The site addressed here on the VSH-1 tail protein poses a mixed chemical problem. An exposed strand offers backbone hydrogen bonds, hydrophobic side chains lie along and beside it, and both acids and bases surround them. A binder has to cover the nonpolar patches while matching charges that change sign over short distances. Every structure and binding effect described here is computed, and none is measured.

Target sequence: MNKKEYVLIDENNIIVEMIKIDDKENIKKLSIYKETYRIEERKDYMFKGLNLNRVVNDIILSNKESIEKGLIKLKDNEVLINDNIVTIDKTQKVVNNEIVEKTNEEKLNEGLITSEEYNNIQNEKREKEYESKTDKQVIELMRNFLNKNKDSLSNDDKTILDSINTEIETIKQEYPKQNQGV

Starting binder, a 66-residue minibinder: DDDEEFLRELVISLLNSDFFSDDFESLSGIAEDFISAFRPFYDPNGNSYYSFSGIKEQVKEFFERQ

Predicted starting complex, target first:
């Protein structure tokens, strides 16, 4: 026997019951039935996400409207994005209708990372900035100083400096720059 | 089958409500245990049927026994 799914709809157009049964006419004999109820076959849009209190007469409330009316409740790890209920991690938040990672400062303040973890992240960021902005300048300055003061170096250090300068010239010959028309 | 899927759908939604929030280790395992213990209702002609209110009541009884 093939059962079908029905809904009972009250006089206020609220779905008050869902029934799976093989004979629609037997619904009227059940104790949960009232003569003021309308019986309709369940349609796919009526129970999307299992919100029994919500869909009547081919009108679907948005998830936003359903939350506002108290028909569905978000869990602590759920957010509403473009009318979709989405699960997020504790390290995530919603900004301008998008899921983004919390900043490391936010994670620190909320206890999601330790001070040690935060400081390691900051050190990694500092190291990248030093590499791109200042470390090359320091190395060039030190090389220039060593070359200017070569006579003050030990013989071993002079030999090392000569080897460095030779390798630099080799690299320049491997990747020559193009003259800019002058 | 279709009846079991209908039952599972409603039980999983009830487990995601205030009644069952985060108190359990596995919602899937809990749902299967309930489905195994579920007692169908019968219409006046002796044919089985399922209703959301009836399922909700048996879910409450199931968790009171735990």
């Amino acid at each position: 026997m093939n059962k079908k799914e029905y809904v009972l709809i009250d006089e206020n157009n609220i779905i008050v019951e869902m029934i799976k049964i093989d004979d629609k006419e037997n619904i009227k004999k059940l104790s949960i039935y009232k003569e003021t109820y309308r019986i309709e076959e369940r349609k796919d849009y009526m129970f999307k996400g299992l919100n029994l209190n919500r869909v009547v007469n081919d009108i679907i409330l948005s998830n936003k409207e359903s939350i506002e009316k108290g028909l569905i409740k978000l869990k602590d790890n759920e957010v509403l994005i473009n009318d979709n209920i989405v699960t997020i991690d504790k390290t995530q938040k919603v900004v301008n209708n998008e899921i983004v990672e919390k900043t490391n400062e936010e994670k620190l303040n909320e206890g999601l990372i330790t001070s040690e973890e935060y400081n390691n992240i900051q050190n990694e960021k500092r190291e990248k900035e030093y590499e791109s902005k200042t470390d090359k300048q320091v190395i060039e300055l030190m090389r220039n100083f060593l070359n200017k003061n070569k006579d003050s170096l030990s013989n071993d250090d002079k030999t090392i400096l000569d080897s460095i300068n030779t390798e630099i010239e080799t690299i320049k010959q491997e990747y020559p720059k193009q003259n800019q028309g002058v | 089958d279709d009846d079991e899927e209908f039952l599972r759908e409603l039980v999983i939604s009830l487990l995601n409500s205030d009644f069952f929030s985060d108190d359990f280790e596995s919602l899937s395992g809990i749902a299967e245990d309930f489905i195994s213990a579920f007692r169908p209702f019968y219409d006046p002609n002796g044919n089985s049927y399922y209703s959301f209110s009836g399922i909700k009541e048996q879910v409450k009884e199931f968790f009171e026994r735990q």

At the start, the binder's first helix lies against target K3, E5, M18, K20, R42 and L50. Binder Y50 and F52 pair their backbones with target K20 and M18, while binder D43 to Y49 reach toward target I21, D22, N26, K29 and L30. This design is the current lead until a step improves on it. Replacements always refer to the binder.

With N45E/N47K/Y50N, the binder is predicted to bind far more loosely. No reliable pose emerges, so only the old contacts can be read. Binder N45 hydrogen-bonds to target N26, N47 rests on target D22, and the Y50 ring lies against target K3 and K20. Asparagine offers those lysine chains much less surface, a possible cost that cannot be separated from the two new charges.

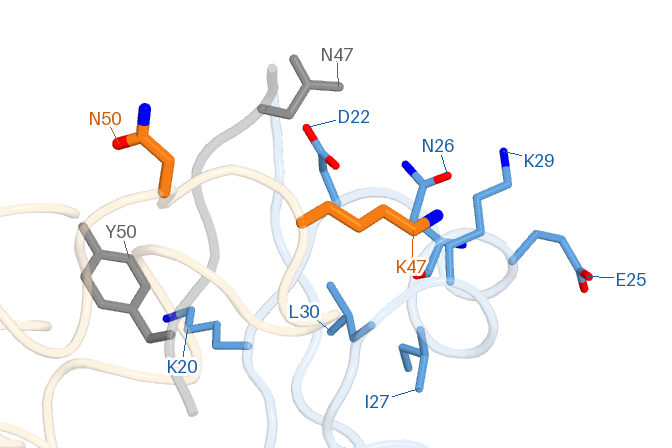
Y50N and N47K, laid onto the earlier pose near target K20, D22 and N26, with old side chains gray, new ones orange and target residues blue. In every panel, a dashed line is a polar contact in that particular model; only those that persist from model to model count as bonds in the text.

It would seem that V11A/F52Y leaves predicted affinity far higher, and the pair enters the current lead. Binder position 11, in the first helix, has no lasting target contact either way. At the start of the third helix, Y52 keeps the backbone bonds to target E17 and M18, while its ring moves from target L52 to M18 and K48. A ring with a polar tip plausibly suits that partly charged surface, though V11A may contribute through the fold.

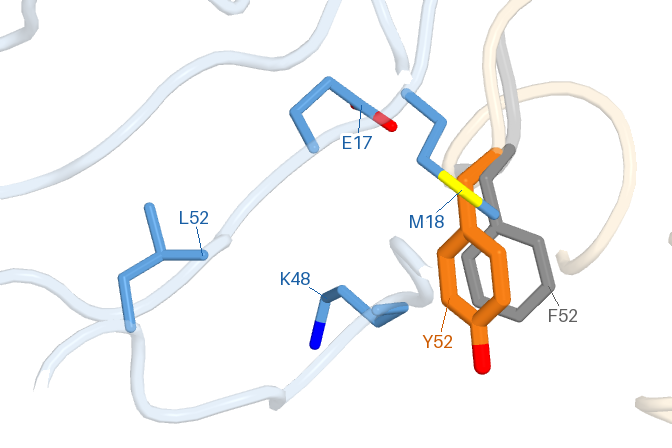
F52Y with target E17, M18, K48 and L52.

Given S28N/S51T, modelled binding drops sharply. Binder position 28, in the second helix, stays clear of the target. In the second strand, S51 only grazes the target, whereas T51 presses on target E17 and I19, and the bond from binder N45 to target N26 disappears. A branched side chain may sit awkwardly between the two backbone-paired positions, but the contacts do not establish that.

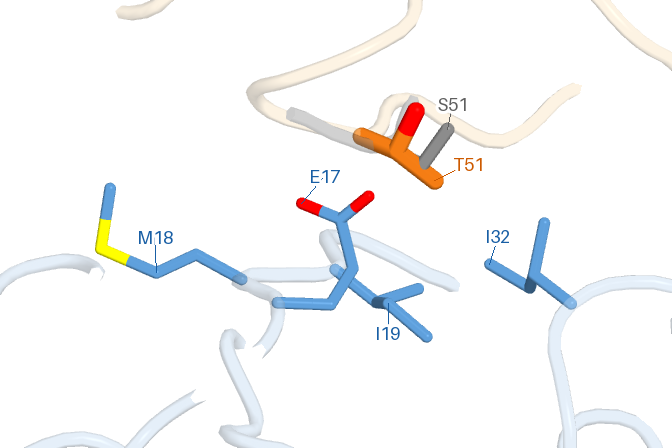
S51T with target E17, M18, I19 and I32.

The replacements D3A/E9D/D43A appear to hurt predicted binding badly. In the binder's first helix, A3 gives up salt bridges to target K3 and K20, and the shorter D9 no longer reaches target R42. In its first strand, A43 cannot hydrogen-bond to target N26. The pose shifts, and binder N45 switches from target N26 to D22. With three polar anchors removed together, their shares of the loss are unknown.

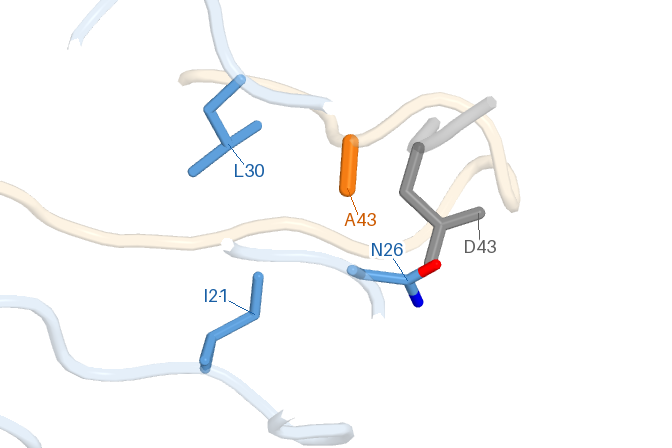
D43A with target I21, N26 and L30.

For D2T/S48A, the prediction is looser binding. Binder T2 keeps the backbone bond to target K20 and adds a side-chain bond, but carries no charge. A48 lacks the hydroxyl that bonds to target K3, and binder Y52 leaves target K48. The new hydrogen bonds, including one from binder S13 to the backbone of target L50, apparently do not compensate.

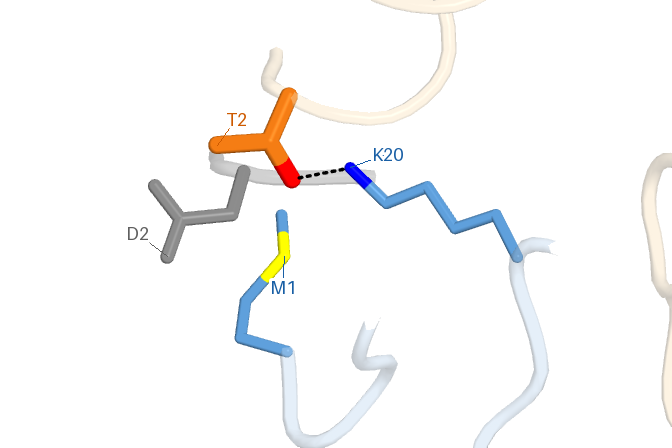
D2T with target M1 and K20.

D2E/L10M/L14V leaves computed affinity higher, and all three replacements join the current lead. Binder E2 retains the backbone bond to target K20 and adds a salt bridge, presumably because glutamate reaches one carbon farther. M10 covers target M18 as leucine does, and position 14 has no stable contact. Binder N45 loses target N26 and Y52 loses target M18. The bridge is the most visible gain, although this step does not isolate it.

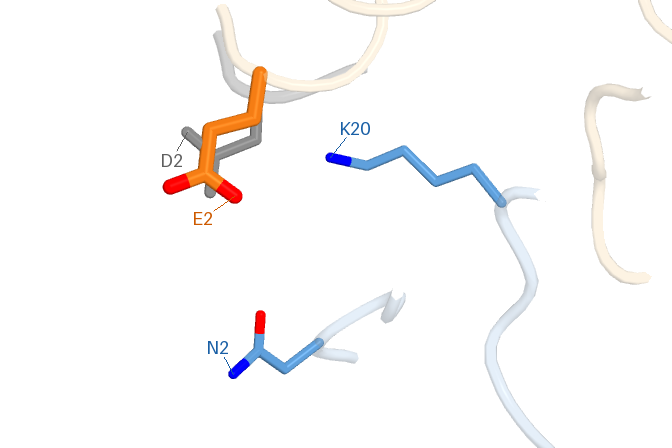
D2E with target N2 and K20.

Predicted binding falls steeply with A37V/N47E/S51T. The variant has no dependable pose. In the current lead, binder A37 sits in the second helix without a target contact, N47 brushes target D22, and S51 lies close to target E17 to I19. Repulsion between E47 and target D22 or crowding by T51 could contribute, as could strain within the binder from V37.

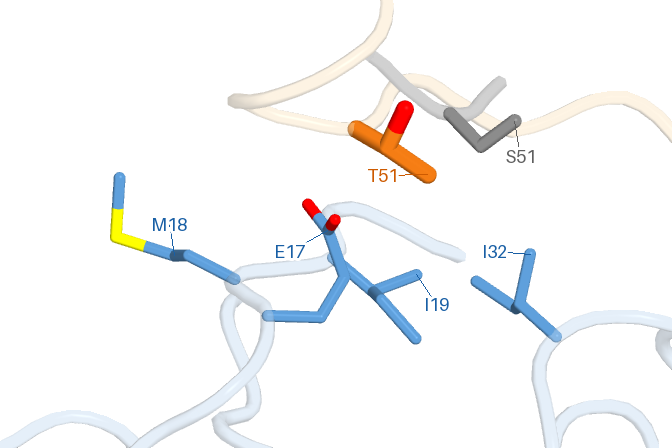
S51T with target E17, M18, I19 and I32.

N47E/Y49V seems to weaken modelled binding. Both positions lie in the binder's second strand. E47 now presses against target D22, acid beside acid, and binder D43 also ends up near that charge. V49 still meets target I21 but, unlike tyrosine, falls short of L30, while binder Y50 loses target K3. Repulsion and reduced hydrophobic cover are both reasonable explanations.

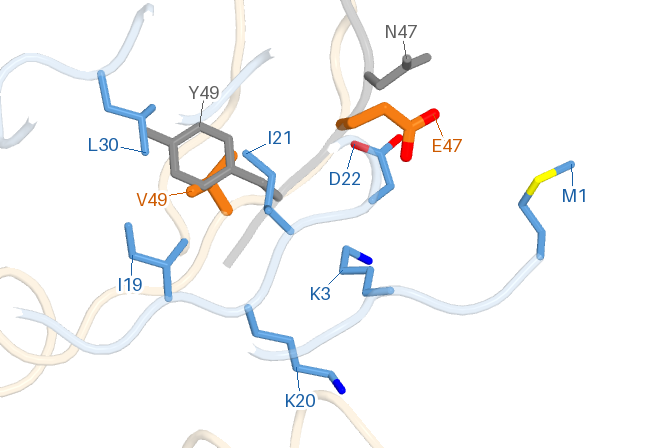
Y49V and N47E with target I21, D22 and L30.

A binder carrying E2S/F6L/Y52L is expected to hold the target much more loosely. S2 loses both the backbone bond and the salt bridge to target K20. Binder F6 spans target E5, M18, I19 and K20, of which L6 retains only K20. Binder L52 keeps its backbone bonds but trades target K48 for V55. The bridge from binder E9 to target R42 also opens, suggesting that the first helix is less well seated.

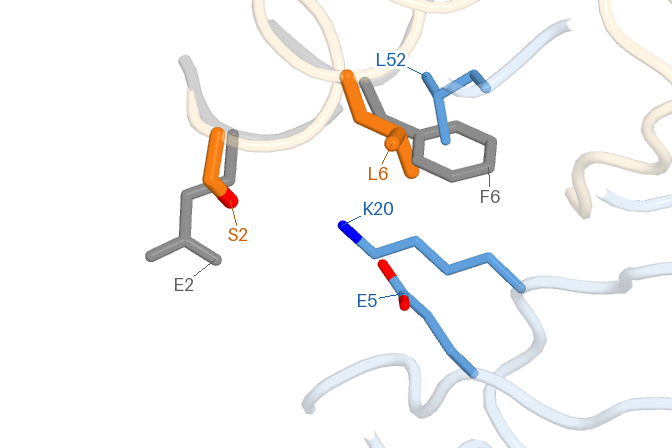
F6L and E2S, with the old binder laid onto the new pose, near target E5, K20 and L52.

It appears that D43N/Y49I/Y52R leaves predicted affinity far lower. No trustworthy pose is available to explain it. The replacements remove the binder's carboxylate at target N26, its ring on target I21 and L30, and its ring on target K48. Arginine would also bring a positive charge toward that lysine, which may be unfavorable.

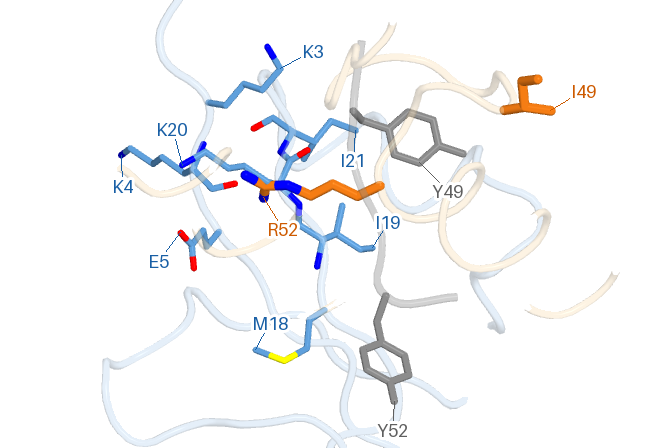
Y49I and Y52R, laid onto the earlier pose near target M18, I19, K20 and I21.

Under D43S/Y52L, computed binding drops a long way. Binder S43 only skims target N26, where aspartate makes a hydrogen bond. Binder L52 preserves both backbone bonds but no longer lies against target K48. At a distance, binder E2 loses its backbone bond to target K20 and F6 loses target I19. Backbone pairing at position 52 is apparently not enough to sustain the interface when these two side chains change.

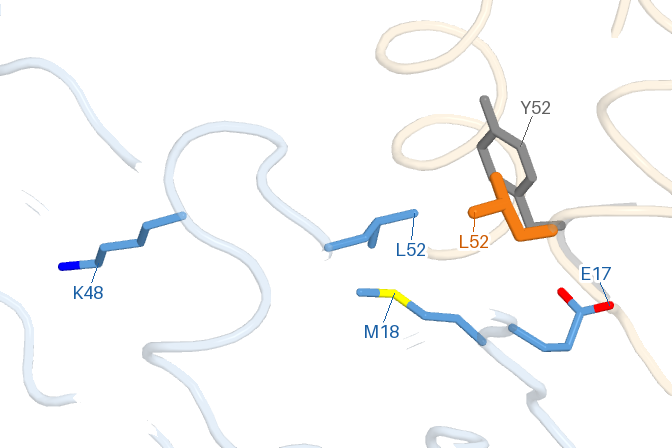
Y52L with target E17, M18, K48 and L52.

E2Y/S48D/S53R looks very damaging to predicted binding. Binder Y2 abandons target K20. D48 gains a salt bridge to target K3 but sits near the like charge of target D22, and binder D3 loses its own bridge to that lysine. In the third helix, R53 exchanges serine's side-chain bond to target E17 for packing on V16 and E17 and a bond to the V16 backbone. The pose shifts, so the new contacts seem to come at the expense of existing ones.

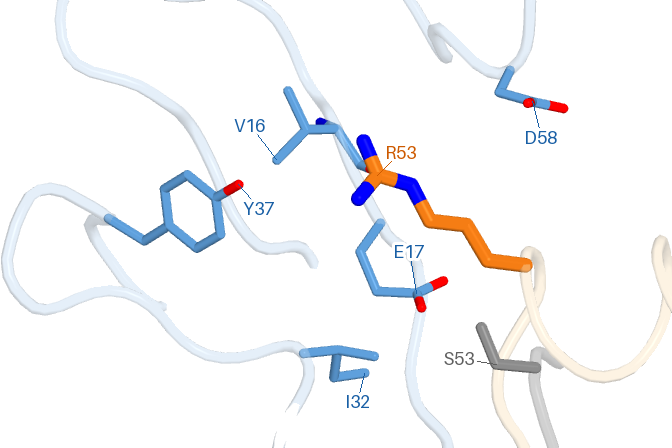
S53R with target V16, E17 and I32.

On Y49F/Y52E, the computed verdict is far looser binding. The model cannot place this variant with confidence. Binder F49 removes only a hydroxyl from the ring that covers target I21 and L30, whereas E52 replaces a whole ring with an acid near target E17. The latter is the larger chemical change and the likelier cause, but F49 is not cleared.

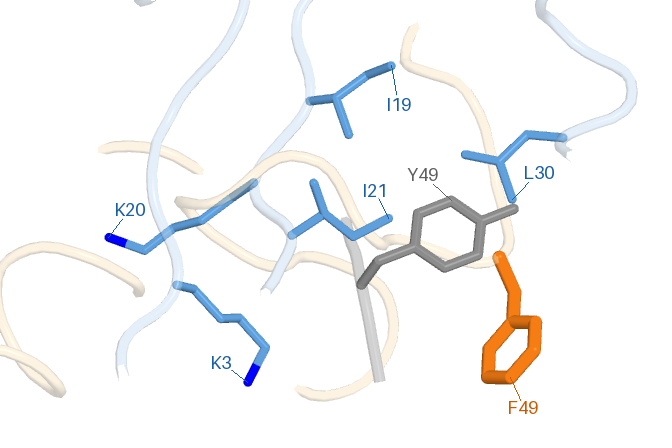
Y49F, laid onto the earlier pose near target I21 and L30.

P44M/Y50E/Y52A leaves expected affinity much lower. The pose is too uncertain to give new contacts. The binder loses the rigid loop proline that rests on target K29, along with the rings on target K3, K20 and K48. Glutamate could in principle pair with a lysine, but it offers little of tyrosine's flat packing surface.

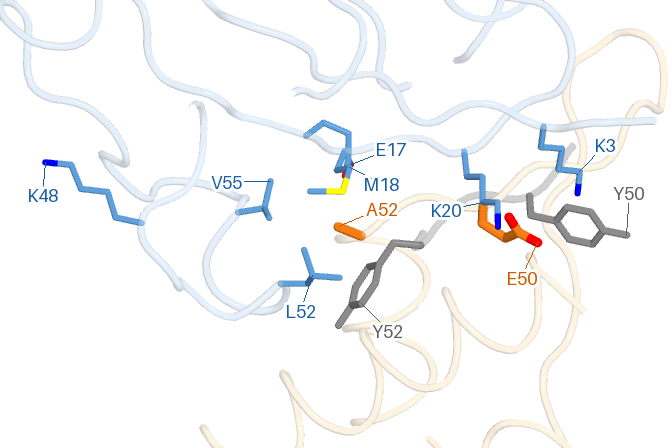
Y50E and Y52A with target K3, M18, K20 and K48.

Modelled binding declines heavily with P44V/Y50F/S53D. Here too, no convincing pose is found. Binder V44 gives up proline's constraint on the loop beside target K29, F50 keeps the ring without its hydroxyl, and D53 puts an acid where serine hydrogen-bonds to target E17. Repulsion there is plausible, so the result does not show that position 50 needs its hydroxyl.

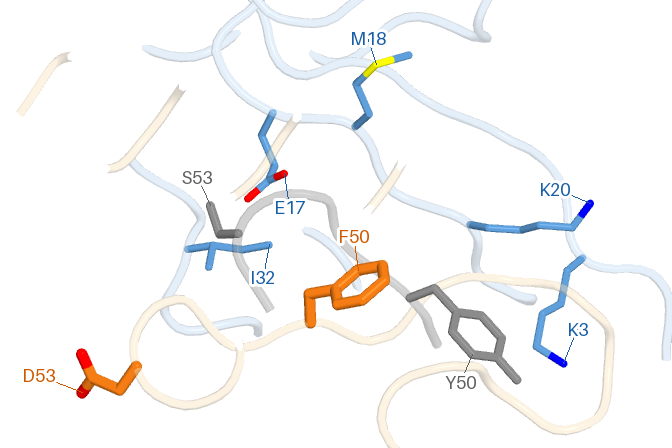
Y50F and S53D, laid onto the earlier pose near target K3, E17 and K20.

The pair E2Q/E9D seems to hurt computed binding. Binder Q2 has glutamate's length without its charge and makes only glancing contact with target K20. D9 has the charge without the length and loses target R42. Neither relief from the like charge of target E5 nor a restored bond from binder N45 to target N26 makes up the difference. Both bridges appear to need charge and reach together.

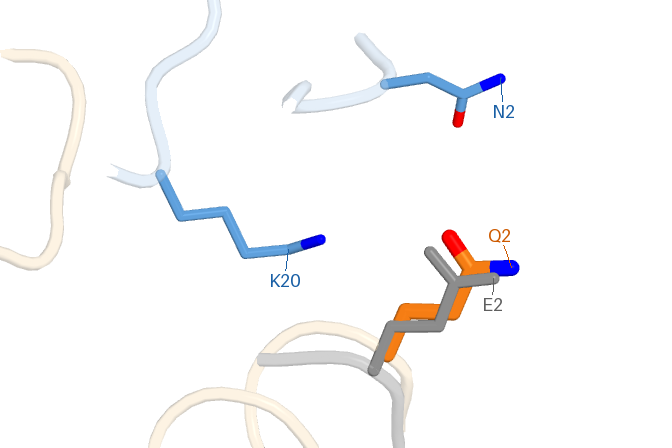
E2Q with target N2 and K20.

With E2D/D43H/S51T, the binder is predicted to bind more loosely. Binder D2 keeps the backbone bond to target K20 but not the salt bridge, H43 loses target N26, and T51 leans on target I19. Binder P44 leaves target K29, and S48 and Y50 leave target K3, though binder N47 gains a backbone bond to that lysine and Y52 regains target M18. These dispersed changes implicate no single replacement.

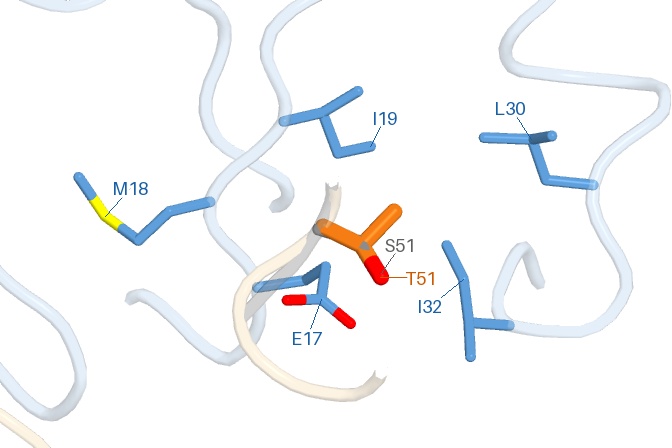
S51T with target E17, M18, I19, L30 and I32.

The best design overall carries D2E/L10M/V11A/L14V/F52Y. It is predicted to bind far better than the start, and its interface is modelled with confidence.

Final sequence: DEDEEFLREMAISVLNSDFFSDDFESLSGIAEDFISAFRPFYDPNGNSYYSYSGIKEQVKEFFERQ

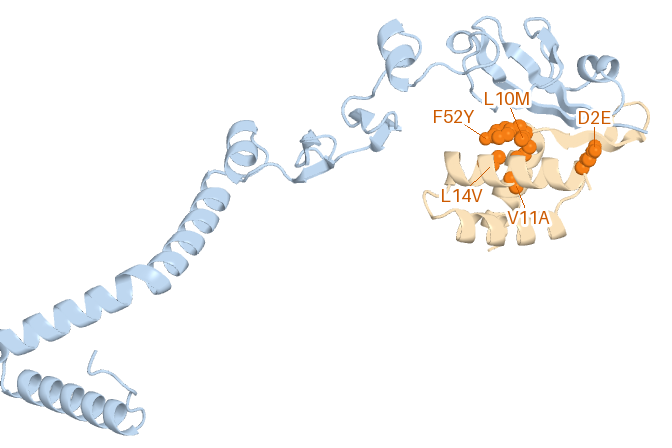
The whole final complex, with the target pale blue, the binder pale orange and side chains that differ from the start as orange spheres.

The predictions favor a binder that pairs its backbone with target E17, M18 and K20 through positions 50, 52 and 53, and surrounds that pairing with aromatic rings. Binder F6 covers target E5 and M18 to K20, with M10 also on M18. Binder Y49 covers target I21 and L30, Y50 lies on target K3 and K20, and Y52 meets target K48.

Around this core, the models prefer acids that reach their partners: glutamate at binder positions 2 and 9 for target K20 and R42, and aspartate at 3 and 43 for target K3 and N26. They also favor keeping binder P44 against target K29 and small serines at 48, 51 and 53. Shrinking the rings, shortening or neutralizing those acids, placing threonine at 51, and adding negative charge beside target D22 or E17 all accompany weaker predicted binding and are best avoided. Because every step combines replacements, these preferences remain inferences about individual positions.